Interviewer: The target is an AraC effector-binding domain-containing protein from a Candidatus Bathyarchaeota archaeon, possibly just one domain of it: METAVLFDEMEPVIGQLEKVSLIGYVSTVDKSNAEEEETITSELIERLLGKWERVQGIQDDCIYMMWAWDNRIEGTDKEDMFIGFRVSDDSKAPDDMVKKTLPKGGYAVYSMNPAEIEPETWDKMYKQLFSKESGLEESAPFMLQRHVSEEQVDIYIPVKEAEEKPE

The starting nanobody, numbered sequentially rather than by an antibody scheme, is: QVQLVESGGGLVQPGGRLRLSCAASGFSRSPNIMQWYRQSPGTERELVAAILLVFDVADYGDSVKGRFTISRDNAKTTVYLEMNSLKPEDTATYYCSARLGPDRYWGRGTQVTVSS

Where do they meet?

Designer: The target offers a hydrophobic patch, including I45, L49, W52, I63 and F85, bordered by acidic E53, D61 and E150. The binder's CDR1 lies against target D61 and W52, CDR2 covers the area around target I45, and CDR3 reaches target W52 and E53. All structures and effects here come from computation, not experiment.

Interviewer: The first trial combines R29->Y in CDR1 and A58->W in CDR2. What happens?

Designer: It ranks worse than the start, which remains the incumbent, our best so far. Binder R29 forms a salt bridge with target D61, while binder A58 only grazes target E46 and L49. The variant has no reliable placement, so either lost charge or added bulk could be responsible.

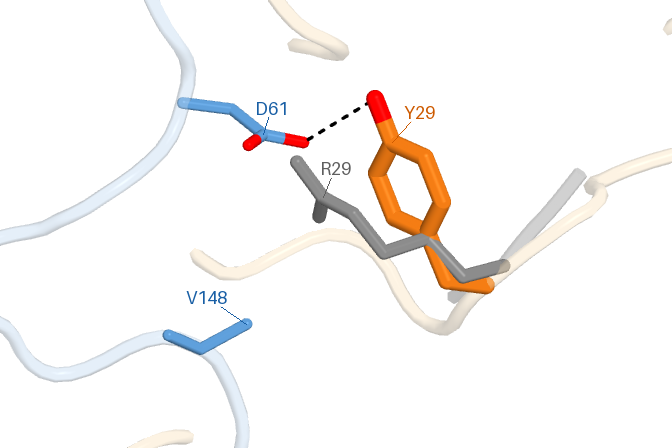
R29->Y near target D61 and V148, with the old side chain gray, the new one orange and target residues blue. Here and below, any dashes link polar atoms that lie close in one sampled model; the text goes by what most predictions agree on, which may be fewer bonds.

Interviewer: And R29->E with F55->I and A58->E in CDR2?

Designer: Predicted affinity falls, and the placement is again uncertain. The swaps bring negative charge to an acidic surface and remove a ring that rests on target I45, I63, M65 and H147. Either could hurt.

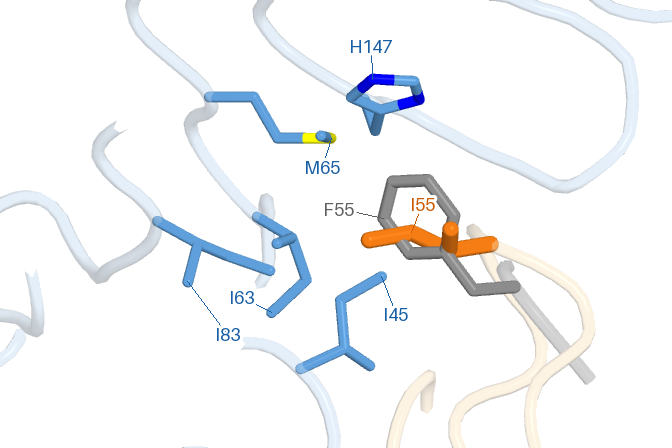
F55->I among target I45, I63, M65, I83 and H147.

Interviewer: What about L52->N alone, in CDR2?

Designer: Predicted affinity rises sharply, making this the incumbent. Leucine touches target I45, L49 and I63, whereas asparagine keeps only I45 and L49. Binder K76 also loses its salt bridge to target E151. Those losses don't explain the gain, though a slightly smaller side chain may let the loop settle better.

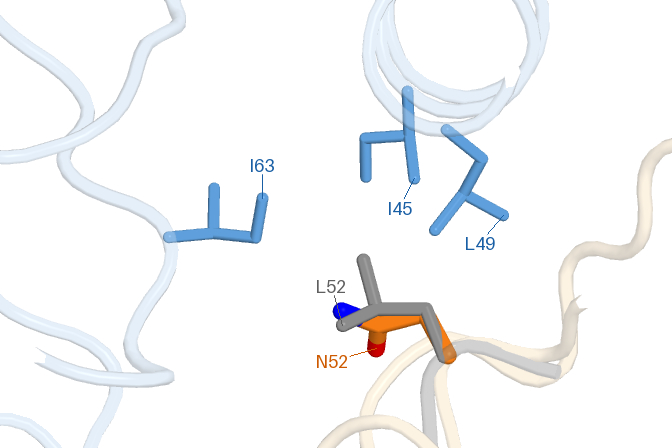
L52->N beside target I45, L49 and I63.

Interviewer: Next come R29->Q and, in CDR3, R104->Q.

Designer: The pair ranks better and is carried forward. Salt bridges to target D61 and E53 disappear, leaving binder Q29 without a stable contact and Q104 just brushing target W52. However, binder N32 gains a hydrogen bond to target D61, and binder I33 now lies against that aspartate and bonds to it through the backbone. That may outweigh the losses, but neither swap can take sole credit.

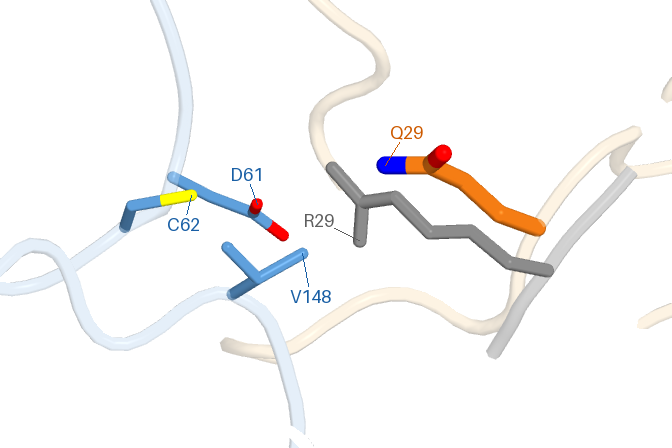
R29->Q near target D61, C62 and V148.

Interviewer: How do N52->L, L53->I and V54->Q fare, all in CDR2?

Designer: Predicted affinity is much lower. The leucine regains target I63, the isoleucine presses on target E150, and the glutamine meets target S149 as valine does. Meanwhile binder N32 loses much of its hold on target D61. Extra packing in CDR2 may come at CDR1's expense.

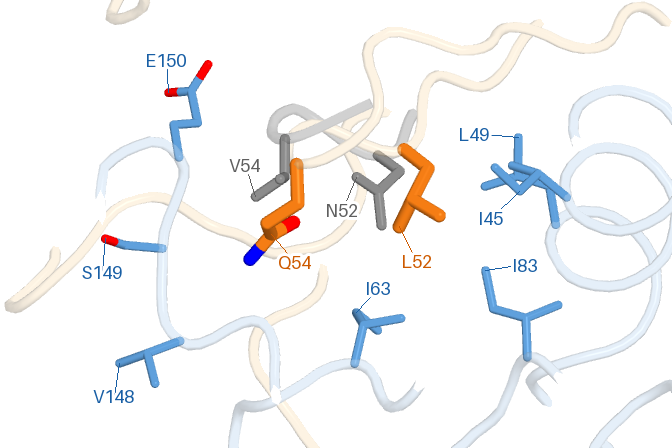
N52->L and V54->Q with target I45, L49, I63, V148, S149 and E150.

Interviewer: What of N32->S in CDR1 with A58->G?

Designer: That is computed to be strongly unfavorable. Serine keeps the backbone bond to target D61 but loses asparagine's side-chain bond there and its bond to the backbone of target V148. Binder I33 also parts from target D61. Serine is probably too short, although glycine, with contacts as faint as alanine's, could also loosen CDR2.

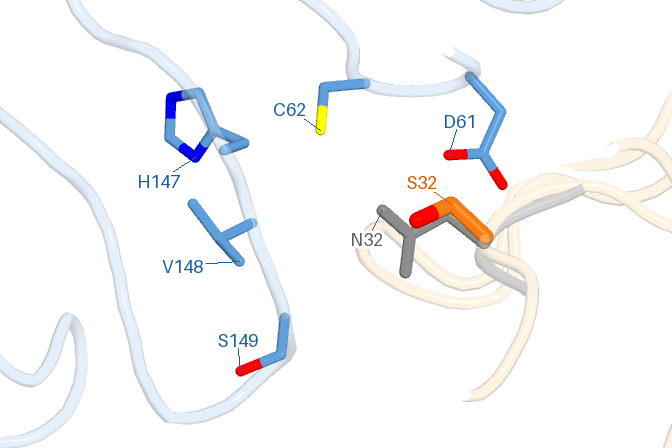
N32->S near target D61, C62 and V148.

Interviewer: Suppose we take I33->V in CDR1 and A58->Y.

Designer: The design ranks far worse. Isoleucine spans target L49, W52, D61 and F85, while valine reaches only L49 and W52 and loses the backbone bond to D61. Tyrosine gains nothing over alanine, and CDR2 sheds some packing. An underfilled hydrophobic patch is a plausible cause.

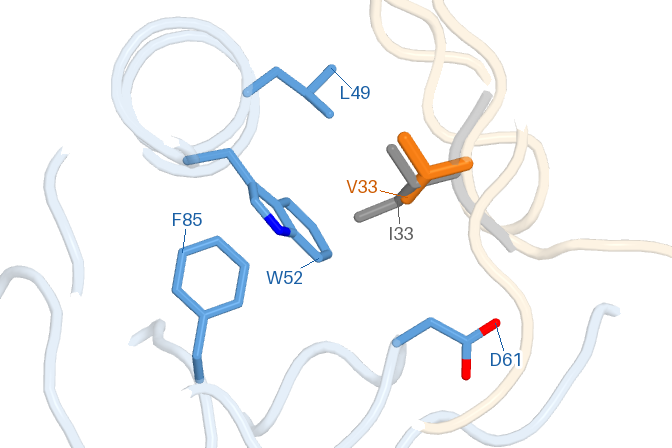
I33->V against target L49, W52, D61 and F85.

Interviewer: Then N32->R and Q35->N in CDR1, with V54->N?

Designer: Predicted affinity falls steeply, and no dependable pose emerges. In the incumbent, these positions meet target D61 and V148, W52, and S149 respectively. Arginine's charge may suit D61, but its length might not fit where asparagine does. The other swaps could also contribute.

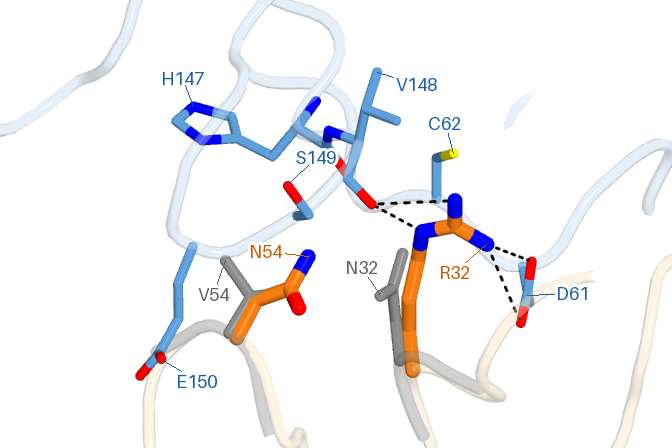
N32->R and V54->N near target D61, V148 and S149.

Interviewer: What follows from Q29->R, plus R99->L and L100->N in CDR3?

Designer: Predicted affinity is higher, and this becomes the incumbent. Binder R29 recovers its salt bridge to target D61, and both touches target V148 and bonds to its backbone, despite the positive target R146 nearby. Position 99 stays on target W52 but trades I58 for D60 and D61, and binder P102 gains target Q59. Position 100 has no lasting contact either way. These additions may outweigh the hydrogen bonds lost by binder N32 and D59, though the swaps cannot be separated.

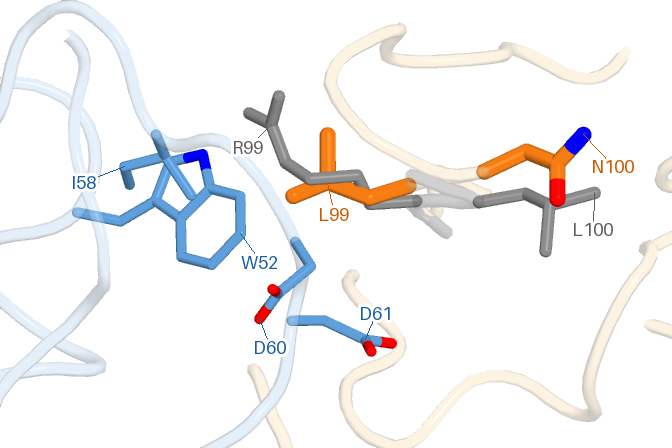
R99->L and L100->N near target W52, I58, D60 and D61.

Interviewer: How about V57->P and D59->E in CDR2, with G101->K in CDR3?

Designer: It ranks much worse, with no trustworthy pose. Binder V57 normally lies on target S42, I45 and E46, binder D59 sits by the like-charged target E46, and binder G101 skims target Q59 and D60. Proline may distort the loop, glutamate keeps the repulsion, and lysine may lack room.

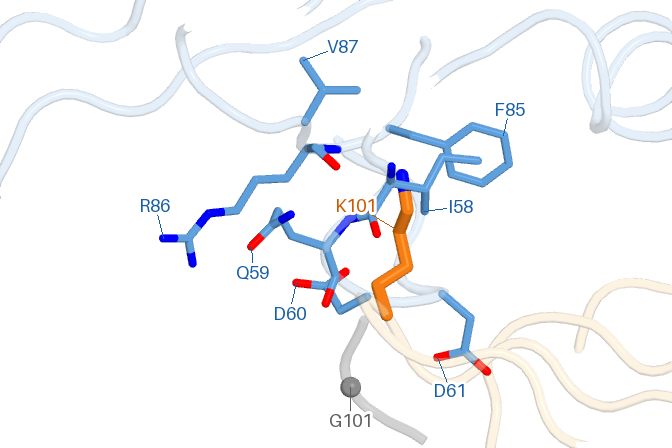
G101->K laid onto the incumbent's pose, near target Q59, D60 and D61.

Interviewer: And L99->S with P102->R, both in CDR3?

Designer: The combination is computed to be very unfavorable. Neither new residue holds a contact, whereas leucine covers target W52, D60 and D61 and proline meets target Q59. The binder shifts, and its I33 loses target W52 and the bond to D61. This suggests that CDR3 packing helps position the whole nanobody.

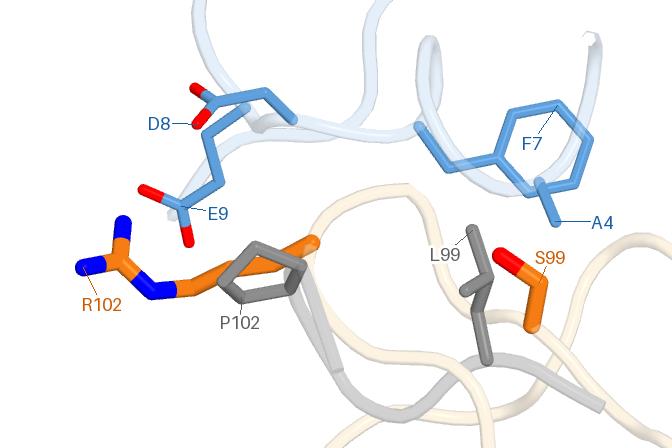
L99->S and P102->R, with the old binder laid onto the new pose, near target A4, F7, D8 and E9.

Interviewer: The next trial has I33->K, V57->H and P102->Q.

Designer: Predicted affinity is far lower, and the model cannot place the binder with confidence. Lysine would put a charge among target L49, W52 and F85, which is probably costly. The other swaps disturb residues resting on target I45 and Q59, so the blame stays uncertain.

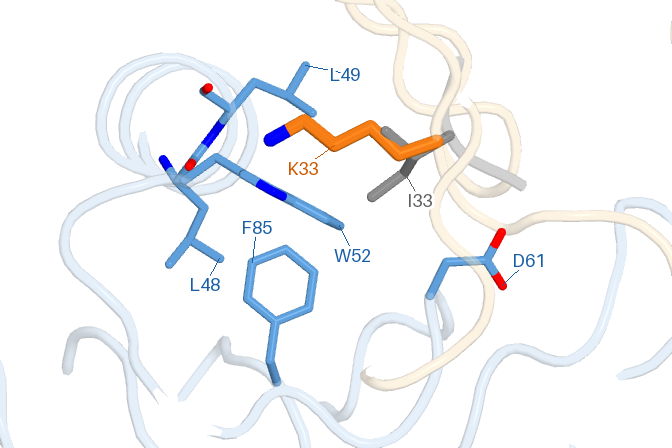
I33->K laid onto the incumbent's pose, among target L49, W52, D61 and F85.

Interviewer: What does L53->M do alone?

Designer: Predicted affinity is essentially unchanged, so the incumbent stays. Both side chains only graze target E150, which presumably leaves little to gain or lose.

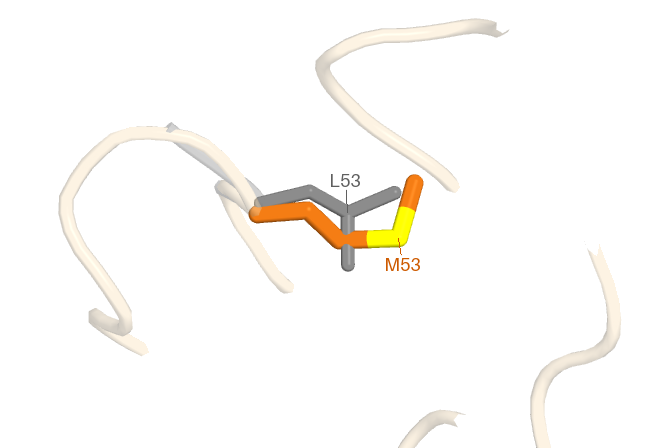
L53->M, with no target residue close enough to be drawn.

Interviewer: And F55->I paired with P102->N?

Designer: That ranks far worse and yields no convincing pose. The phenylalanine lies across target T41, I45, I63 and H147, a span that isoleucine probably cannot cover. Losing proline's contact with target Q59 may matter too.

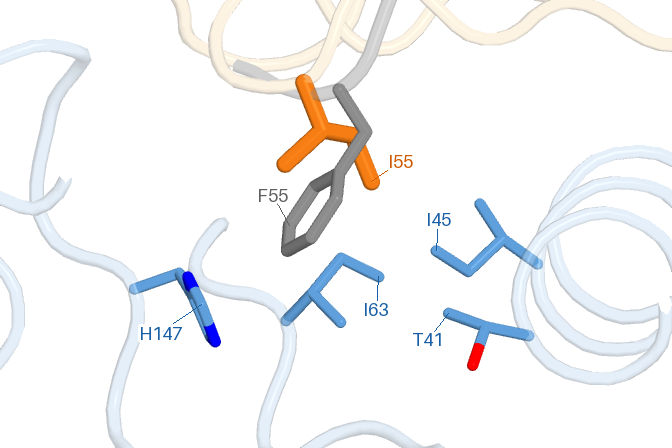
F55->I among target T41, I45, I63 and H147.

Interviewer: What about N52->A with G101->S?

Designer: Predicted affinity falls. Alanine keeps target L49 but no longer reaches I45. Serine adds a hydrogen bond to the backbone of target Q59 and contact with D60, yet binder I33 loses target W52 and its bond to D61. Alanine may be too small, or serine's gains may pull CDR1 out of place.

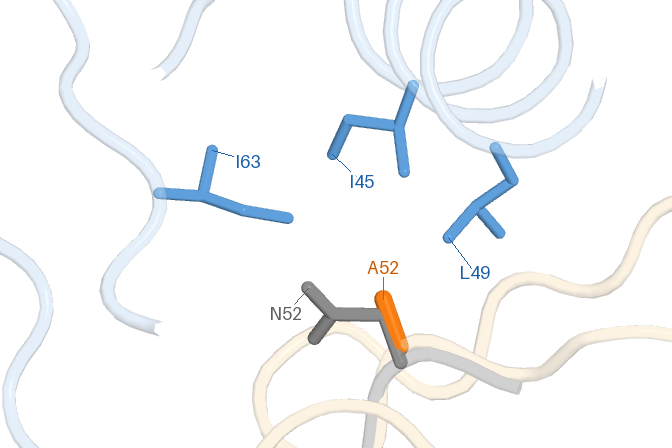
N52->A beside target I45, L49 and I63.

Interviewer: How does V54->I do by itself?

Designer: It ranks about the same and is not kept. Isoleucine adds target H147 to valine's contact with S149, and binder D59 picks up target G50. More contact brings no clear predicted benefit here.

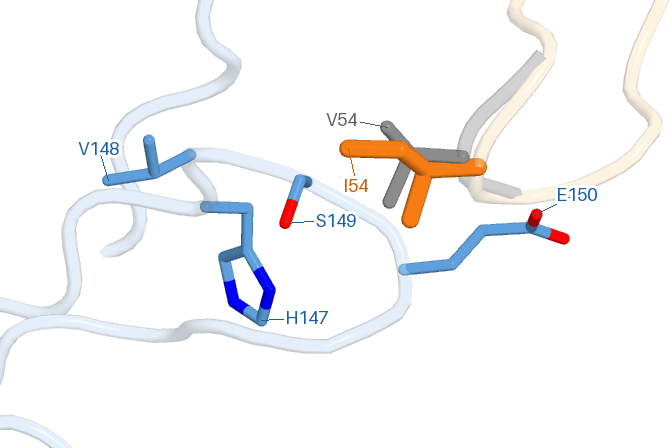
V54->I near target H147 and S149.

Interviewer: And R29->M with L99->D?

Designer: Predicted affinity falls a long way, and the placement is unreliable. Methionine cannot reproduce arginine's salt bridge to target D61 or its side-chain hydrogen bonding. Aspartate replaces leucine's packing on target W52 with negative charge beside target D60 and D61. Since an uncharged position 29 is tolerated earlier, I suspect the aspartate, but it isn't isolated.

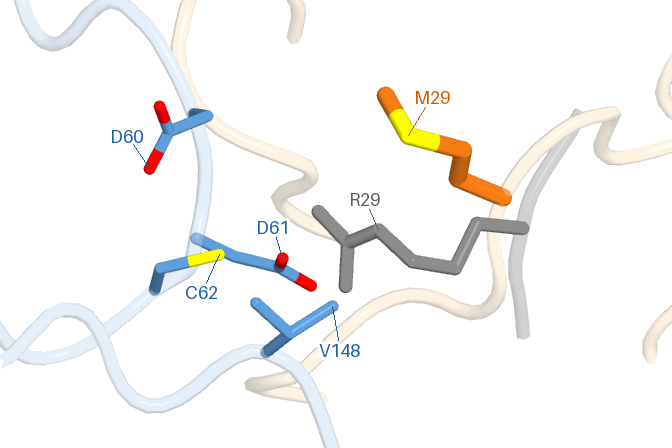
R29->M laid onto the incumbent's pose, near target D60, D61 and V148.

Interviewer: Which design comes out best overall?

Designer: The incumbent carrying L52->N, R99->L, L100->N and R104->Q, with R29 restored. It ranks far better than the start, and its interface is predicted with confidence. Its sequence is: QVQLVESGGGLVQPGGRLRLSCAASGFSRSPNIMQWYRQSPGTERELVAAINLVFDVADYGDSVKGRFTISRDNAKTTVYLEMNSLKPEDTATYYCSALNGPDQYWGRGTQVTVSS

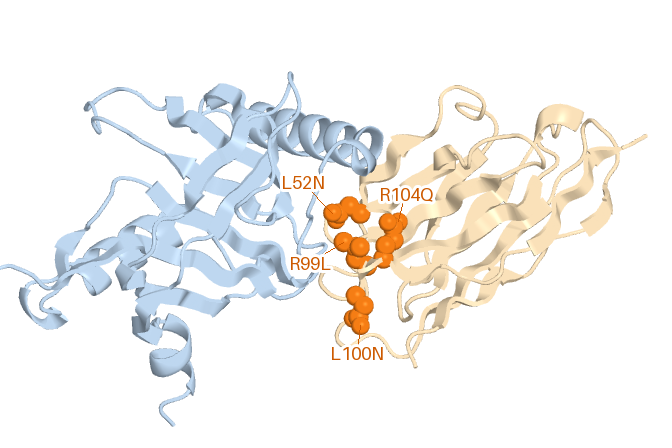
The final complex, with the target pale blue, the binder pale orange and side chains differing from the start as orange spheres.

Interviewer: So what does this target want from a binder?

Designer: The predictions favor a CDR1 fitted closely around target D61, with asparagine at binder 32 reaching the backbone of target V148 and isoleucine at 33 covering target L49, W52 and F85. Arginine at 29 suits D61, though glutamine is tolerated. In CDR2 they favor asparagine at 52, the only gain traced to a single swap, with an aromatic ring at 55 and valine at 57 over target I45. In CDR3, leucine at 99 on target W52 and proline at 102 on target Q59 belong to the best-ranked arrangement. Binder positions 53 and 54 accept conservative hydrophobic swaps.

Most of the warnings come from combined swaps, but the predictions argue against shrinking binder 32, 33 or 55, burying charge in the hydrophobic patch, placing acids near target D60 and D61, or adding contacts elsewhere that cost CDR1 its hold.